# Mutating a minibinder against TusB

The target is the sulfurtransferase complex subunit TusB from *Marinagarivorans algicola*.

Target sequence: MTLHIVSQNNPFVLKNCLAVAGPNDALVFINDGVYALATHAALVKRPLTYALAHDITTRGLTLNHLIEPLSYSQFVALSCQYNPVQSWY

Starting binder sequence: SVEDDVKEAMSFQIQYFANGGLSKKAKEALLKRFEGVGKEILELMEKSYEKNKEKFLKGSVEEKTKILLEALEEFEKKPLKILVRKANN

Predicted complex (target, then binder):
């Protein structure tokens, strides 16, 4: 089960990630990737979807109820629970 | 802000441990985000990983999580000096 880390707001990168993500894989949006949750929300309608709360807050965004906010310590824990971890840049 | 920059560097640190390094694309993103000081920040990540990698790689999920949390707390303090120096120039 893979953790997919989406780090940029690029719809082609997001679509590629979603095409390979299995039903039990997790997605976490960090850095500028959190903008994708506002601009491309219709593409991300799956469970196990997370966003780094710091990146949401500092960019003035809000999360819909399907997206779980993470602290840095929760992001660390999540990254250790999955194997492999795939970063999308 | 310098605090926000430190937090973004921490996100790269988490990815570094999760993958045993940064991919070419991830390194390029780091160098672009921290123009002028990205190599110093990458070197801090490398040193932190080398210090911890034997225990981290052998650890359970719980042990990996504890090791990475402790490494992240230590790492958070190190780029602060570099980024304060850059901000004052």
């Amino acid at each position: 089960m893979t953790l997919h880390i989406v780090s940029q707001n690029n719809p082609f990168v997001l679509k590629n990630c979603l095409a390979v993500a299995g039903p039990n894989d997790a997605l976490v949006f960090i850095n500028d990737g959190v903008y994708a949750l506002a601009t491309h929300a219709a593409l991300v309608k799956r469970p196990l979807t997370y966003a780094l709360a710091h990146d949401i807050t500092t960019r003035g965004l809000t999360l819909n109820h399907l997206i779980e906010p993470l602290s840095y310590s929760q992001f660390v824990a999540l990254s250790c629970q999955y194997n492999p971890v795939q970063s999308w840049y | 802000s310098v605090e926000d920059d430190v937090k973004e560097a921490m996100s790269f640190q988490i990815q570094y441990f999760a993958n045993g390094g940064l991919s070419k694309k991830a390194k390029e993103a780091l160098l672009k985000r921290f123009e002028g000081v990205g190599k110093e920040i990458l070197e801090l990540m490398e040193k932190s990983y080398e210090k911890n990698k034997e225990k981290f790689l052998k650890g359970s999920v719980e042990e990996k999580t504890k090791i990475l949390l402790e490494a992240l707390e230590e790492f958070e303090k190190k780029p602060l000096k570099i980024l304060v120096r850059k901000a004052n120039n």

Every structure here is modelled, and every effect on binding is predicted by scoring those models rather than measured.

## Round 1: E8Y and L69I

The binder's Glu8 forms a salt bridge with target Arg59, close to the like-charged Asp55, while its Leu69 rests on target Ser73 and Val76. What happens with tyrosine and isoleucine in their places?

The pair is predicted to weaken binding greatly, so the starting design remains the template for further mutations. Tyr8 loses the salt bridge and only grazes target Asn31 and Tyr89, while Ile69 keeps leucine's partners. Either the bulky ring or isoleucine's branching near the backbone may fit poorly.

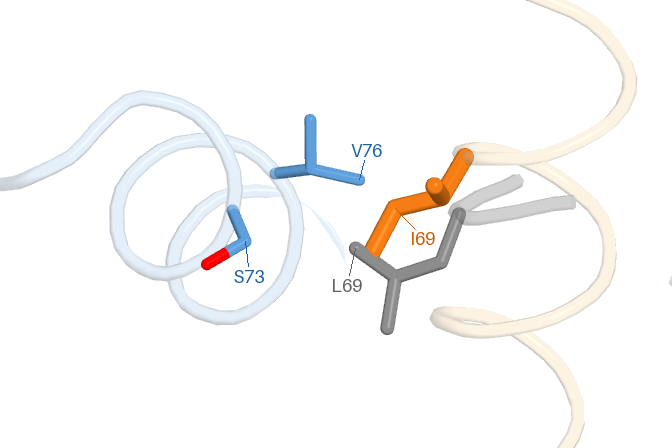
L69I beside target Ser73 and Val76, with the old side chain gray, the new one orange and target residues blue. The close-ups each come from a single predicted structure, whose polar contacts are dashed; the text follows the consensus of the predictions, so the two can differ.

## Round 2: K7P and L68Q

Binder Lys7 lies against target His54 and Tyr72, with a backbone hydrogen bond to the latter, and binder Leu68 touches target Val76. How do proline and glutamine compare?

This design is superior by the score and becomes the template. Pro7 retains His54 and the hydrogen bond, Gln68 still meets Val76, and binder Asn19 gains a hydrogen bond to the backbone of target Val85. That bond may help, but the contacts do not single out either mutation.

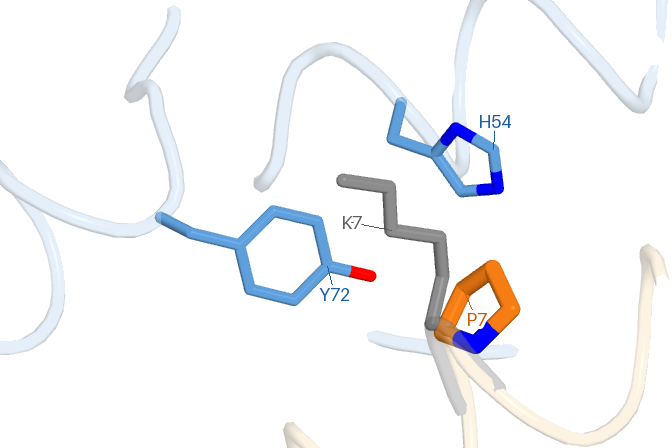
K7P beside target His54 and Tyr72.

## Round 3: M10Y, F56H and V61A

In the binder, Met10 leans on target Tyr72, Phe56 brushes target Cys80, and Val61 covers target Cys80 and Gln81. What comes of switching them to tyrosine, histidine and alanine?

Predicted binding weakens sharply, and the template stays. Tyr10 and His56 keep the old contacts, but Ala61 hardly reaches Cys80, and the binder's Asn19 hydrogen bond disappears. Lost nonpolar contact at position 61 is one plausible cause.

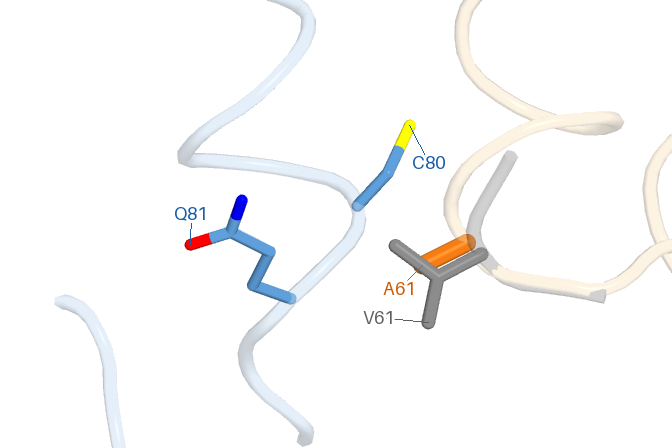
V61A beside target Cys80 and Gln81.

## Round 4: I14W, A18Y and Q68L

Binder Ile14 nestles against target Phe75 and Val76, Ala18 against target Val85, and Gln68 against target Val76. What do tryptophan, tyrosine and leucine do here?

The result is far inferior by the score and is dropped. The modelling cannot place this binder reliably, so there are no new contacts to read. Two large rings one helical turn apart may crowd the interface.

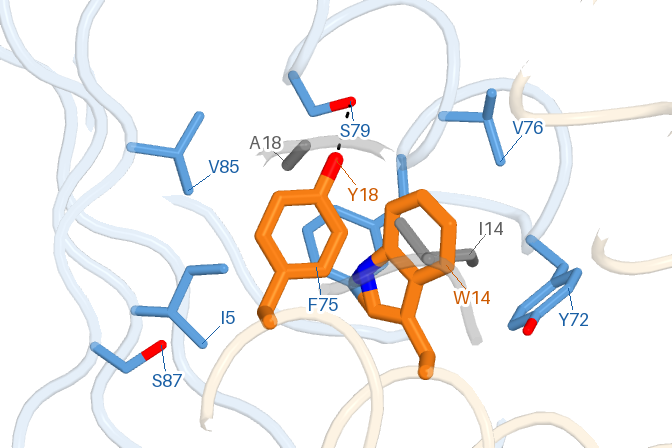
I14W and A18Y with target residues including Phe75, Val76 and Val85.

## Round 5: S11A, K25F and V61S

Binder Ser11 lightly touches target Ile30, Asn31, Leu52 and Tyr72. Binder Lys25 skims target Tyr89, and Val61 sits on target Cys80 and Gln81. How do alanine, phenylalanine and serine fare?

They are predicted to weaken binding substantially and are discarded. Ala11 keeps only faint contacts, Phe25 finds no lasting partner, and Ser61 hydrogen-bonds to the backbone of Cys80. As in round 3, losing valine's nonpolar bulk may matter, though it is not tested alone.

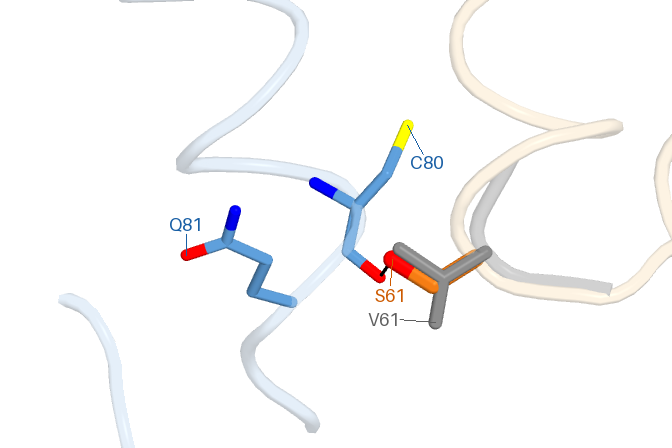
V61S beside target Cys80 and Gln81.

## Round 6: Q15N and Q68Y

The binder's Gln15 touches target Ile5 and hydrogen-bonds to target Ser87 and Tyr89, while its Gln68 meets target Val76. What if the first shortens to asparagine and the second becomes tyrosine?

By the score, this variant is far inferior, leaving the template unchanged. Asn15 keeps the hydrogen bonds but loses Ile5, and Tyr68 stays on Val76. Glutamine's extra carbon may supply useful reach, although the tyrosine could share the blame.

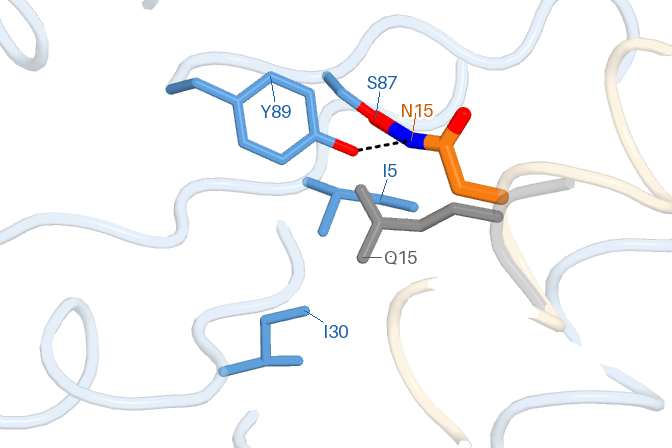
Q15N among target Ile5, Ile30, Ser87 and Tyr89.

## Round 7: A26G and Q68R

Binder Ala26 rests on target Tyr89, and binder Gln68 on target Val76. What follows from trimming one to glycine and lengthening the other to arginine?

Predicted binding is about the same, so the template stands. Gly26 nearly loses Tyr89, while Arg68 spans target Val76 and Cys80. Small gains and losses may cancel, or neither side chain may matter much.

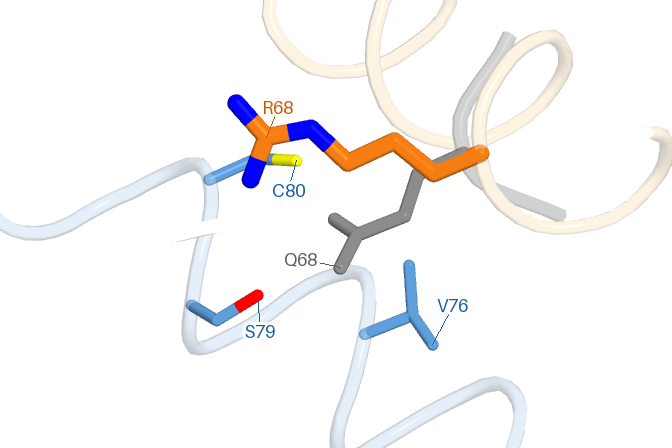
Q68R near target Val76, Ser79 and Cys80.

## Round 8: I14F and A18R

Binder Ile14 contacts target Phe75 and Val76, and binder Ala18 contacts target Val85. How does this patch respond to phenylalanine and arginine?

The mutations are predicted to weaken binding greatly and are not kept. Phe14 adds target Ser79 and Val85, and Arg18 hydrogen-bonds to Ser79 and the backbone of target Tyr82. However, the binder shifts, and its Pro7 loses target His54 and Tyr72. The larger side chains seem to gain local contacts at the expense of the overall fit.

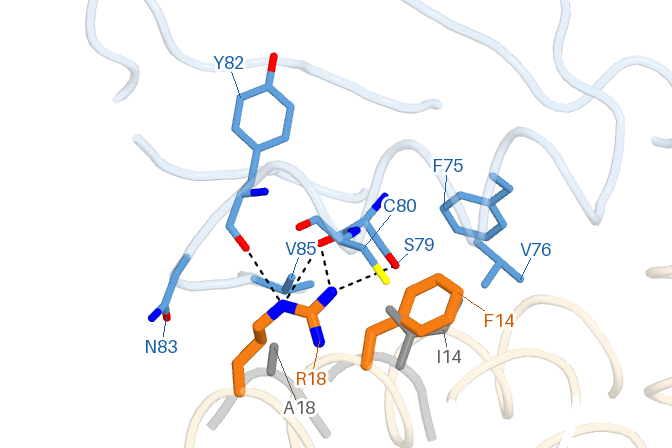
I14F and A18R near target Phe75, Val76, Ser79, Tyr82 and Val85, with the old binder laid onto the new pose.

## Round 9: K25L and L69Y

Binder Lys25 just reaches target Tyr89, while binder Leu69 lies across target Ser73 and Val76. What is the effect of leucine at 25 and tyrosine at 69?

The design is inferior by the score and is set aside. Both new residues keep the old partners, so the contacts do not explain the decline.

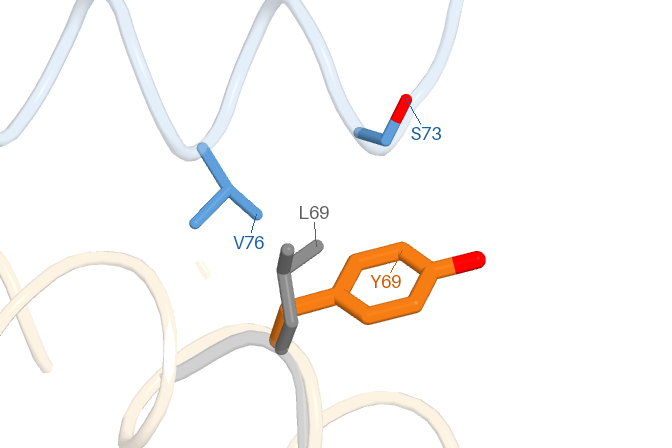
L69Y beside target Ser73 and Val76.

## Round 10: E8V and Q68G

In the current template, binder Glu8 lies against target Asn31, and binder Gln68 against target Val76. What happens when they shrink to valine and glycine?

The score hardly moves, and the template is retained. Val8 and Gly68 only brush those partners, while binder Phe56 settles onto target Cys80. This suggests that neither original side chain is essential.

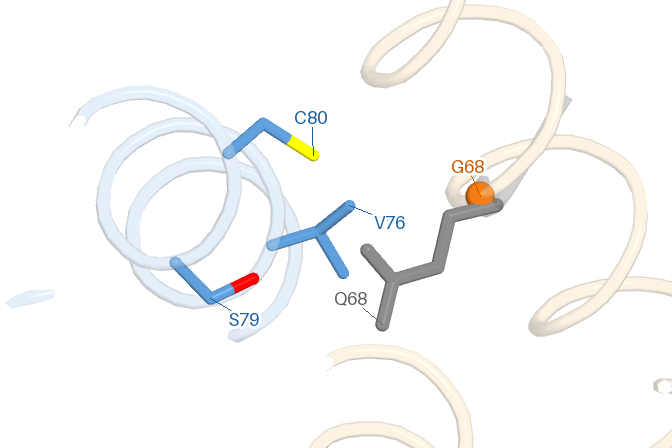
Q68G near target Val76, Ser79 and Cys80.

## Round 11: A26G, T65I and P79V

Binder Ala26 touches target Tyr89, Thr65 touches target Ala77, and the binder's Pro79 has no consistent target partner. Where do glycine, isoleucine and valine take the design?

Together they are predicted to strengthen binding, and all three enter the template. Ile65 covers target Ala77 and Cys80, Gly26 only skims Tyr89, and Val79 stays off the interface. Isoleucine's larger nonpolar surface may suit this patch, and replacing proline may steady the binder's fourth helix. Neither effect is isolated.

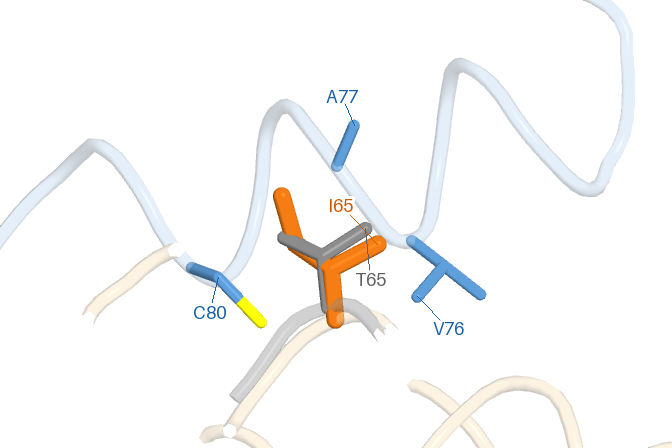
T65I near target Val76, Ala77 and Cys80.

## Round 12: I65R and L72Y

The binder's Ile65 now sits on target Ala77 and Cys80, and its Leu72 grazes target Val76. How do arginine and tyrosine compare?

Predicted binding weakens, so the template holds. Arg65 keeps Ala77 but loses Cys80, while the binder's new Tyr72 meets the target's own Tyr72. A long, charged side chain at 65 may suit this nonpolar spot less well than isoleucine.

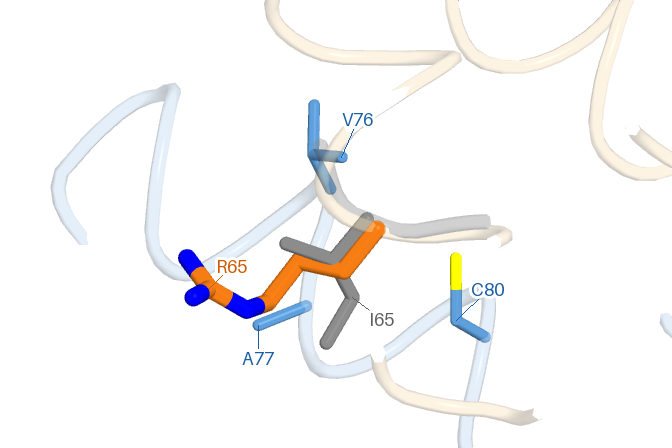
I65R near target Val76, Ala77 and Cys80.

## Round 13: A18I and A29V

Binder Ala18 and Ala29 touch target Val85 and Tyr89, respectively. What does enlarging them to isoleucine and valine do?

The variant is roughly level by the score and is not adopted. Ile18 adds target Ser79 and Cys80, and Val29 stays on Tyr89. There appears to be room for moderate nonpolar bulk, with no clear reward for filling it.

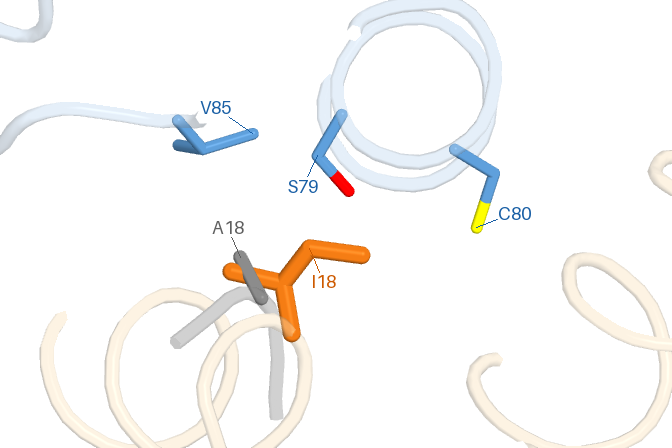
A18I near target Ser79, Cys80 and Val85.

## Round 14: P7R and E8L

Binder Pro7 contacts target His54 and Tyr72, and in this template binder Glu8 again pairs with target Arg59, near Asp55. What changes with arginine and leucine?

Predicted binding is essentially unchanged, and the template stays. Arg7 preserves proline's contacts, including the backbone hydrogen bond, while Leu8 merely brushes target Asn31. The lost salt bridge may be worth little, perhaps because repulsion from Asp55 offsets it.

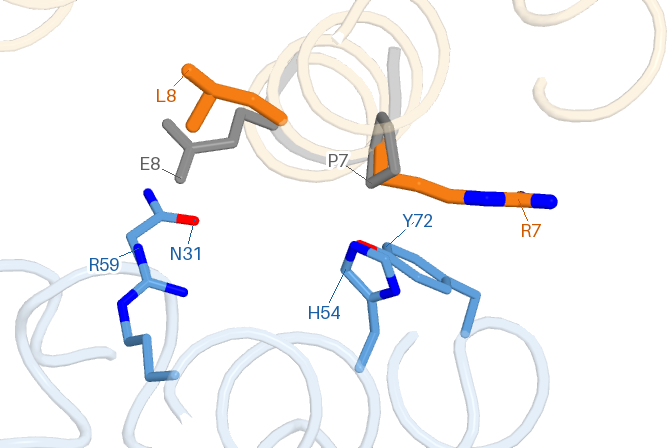
P7R and E8L near target Asn31, His54, Arg59 and Tyr72.

## Round 15: P7K, Q15E and N19A

Binder Pro7 rests on target His54 and Tyr72. Binder Gln15 touches target Ile5 and Tyr89 and hydrogen-bonds to Ser87 and Tyr89, while binder Asn19 skims target Val85 and Ser87. What do lysine, glutamate and alanine bring?

This combination is inferior by the score and is left behind. Lys7 keeps proline's contacts, Ala19 only grazes Val85, and Glu15 retains the hydrogen bonds but loses Ile5. That loss echoes round 6, and placing a charge near a nonpolar residue may add a cost.

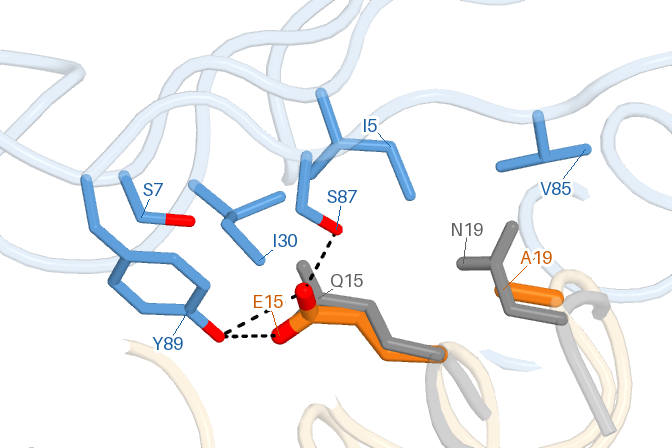
Q15E and N19A with target residues including Ile5, Val85, Ser87 and Tyr89.

## Round 16: P7K and Q68L

Binder Pro7 lies on target His54 and Tyr72, and binder Gln68 on target Val76. What if both return to their starting residues?

The two designs are about equal by the score, so the template remains. Lys7 and Leu68 keep the same partners, while binder Asp4 and Ser11 gain hydrogen bonds to target His54 and Tyr72, respectively. The advantage seen in round 2 apparently depends on the surrounding sequence.

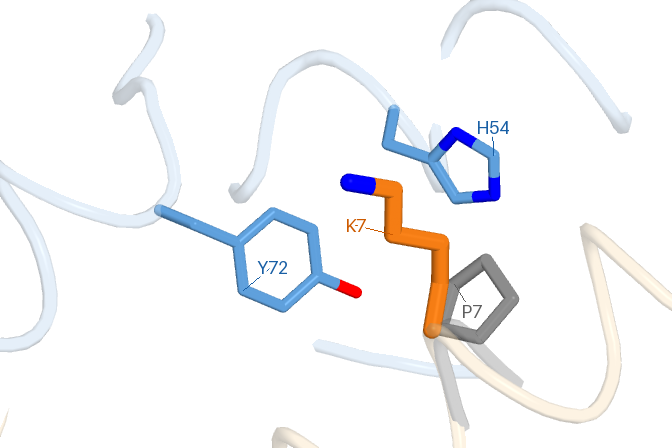
P7K beside target His54 and Tyr72.

## The final design: K7P, A26G, T65I, L68Q and P79V

The best design is the template from round 11. It is far superior to the start by the score, and its interface is modelled with confidence.

Final binder sequence: SVEDDVPEAMSFQIQYFANGGLSKKGKEALLKRFEGVGKEILELMEKSYEKNKEKFLKGSVEEKIKIQLEALEEFEKKVLKILVRKANN

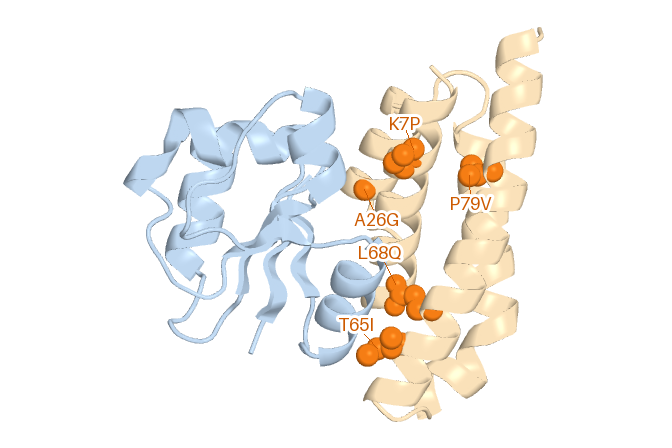
The final complex, with the target pale blue, the binder pale orange and the side chains that differ from the start as orange spheres.

## What TusB wants from a binder

Because the mutations come in groups, preferences at single positions are inferences. On the binder's first helix, the predictions favor a medium-sized nonpolar Ile14 against target Phe75 and Val76, and alanine or isoleucine at 18 against target Val85. They also favor a neutral Gln15, long enough to touch target Ile5 while hydrogen-bonding to Ser87 and Tyr89.

On the fourth helix, they favor aliphatic side chains, with binder Val61, Ile65 and Leu69 covering target Ser73, Val76, Ala77 and Cys80. Replacing the binder's Pro79 may support that helix. Binder positions 7 and 68 accept varied residues, and the salt bridge from position 8 appears optional.

The predictions argue against large rings at binder position 14 combined with bulky residues at 18, a shorter or charged residue at 15, a smaller one at 61, and arginine at 65. Extra contacts count for little if making them pushes the rest of the binder out of place.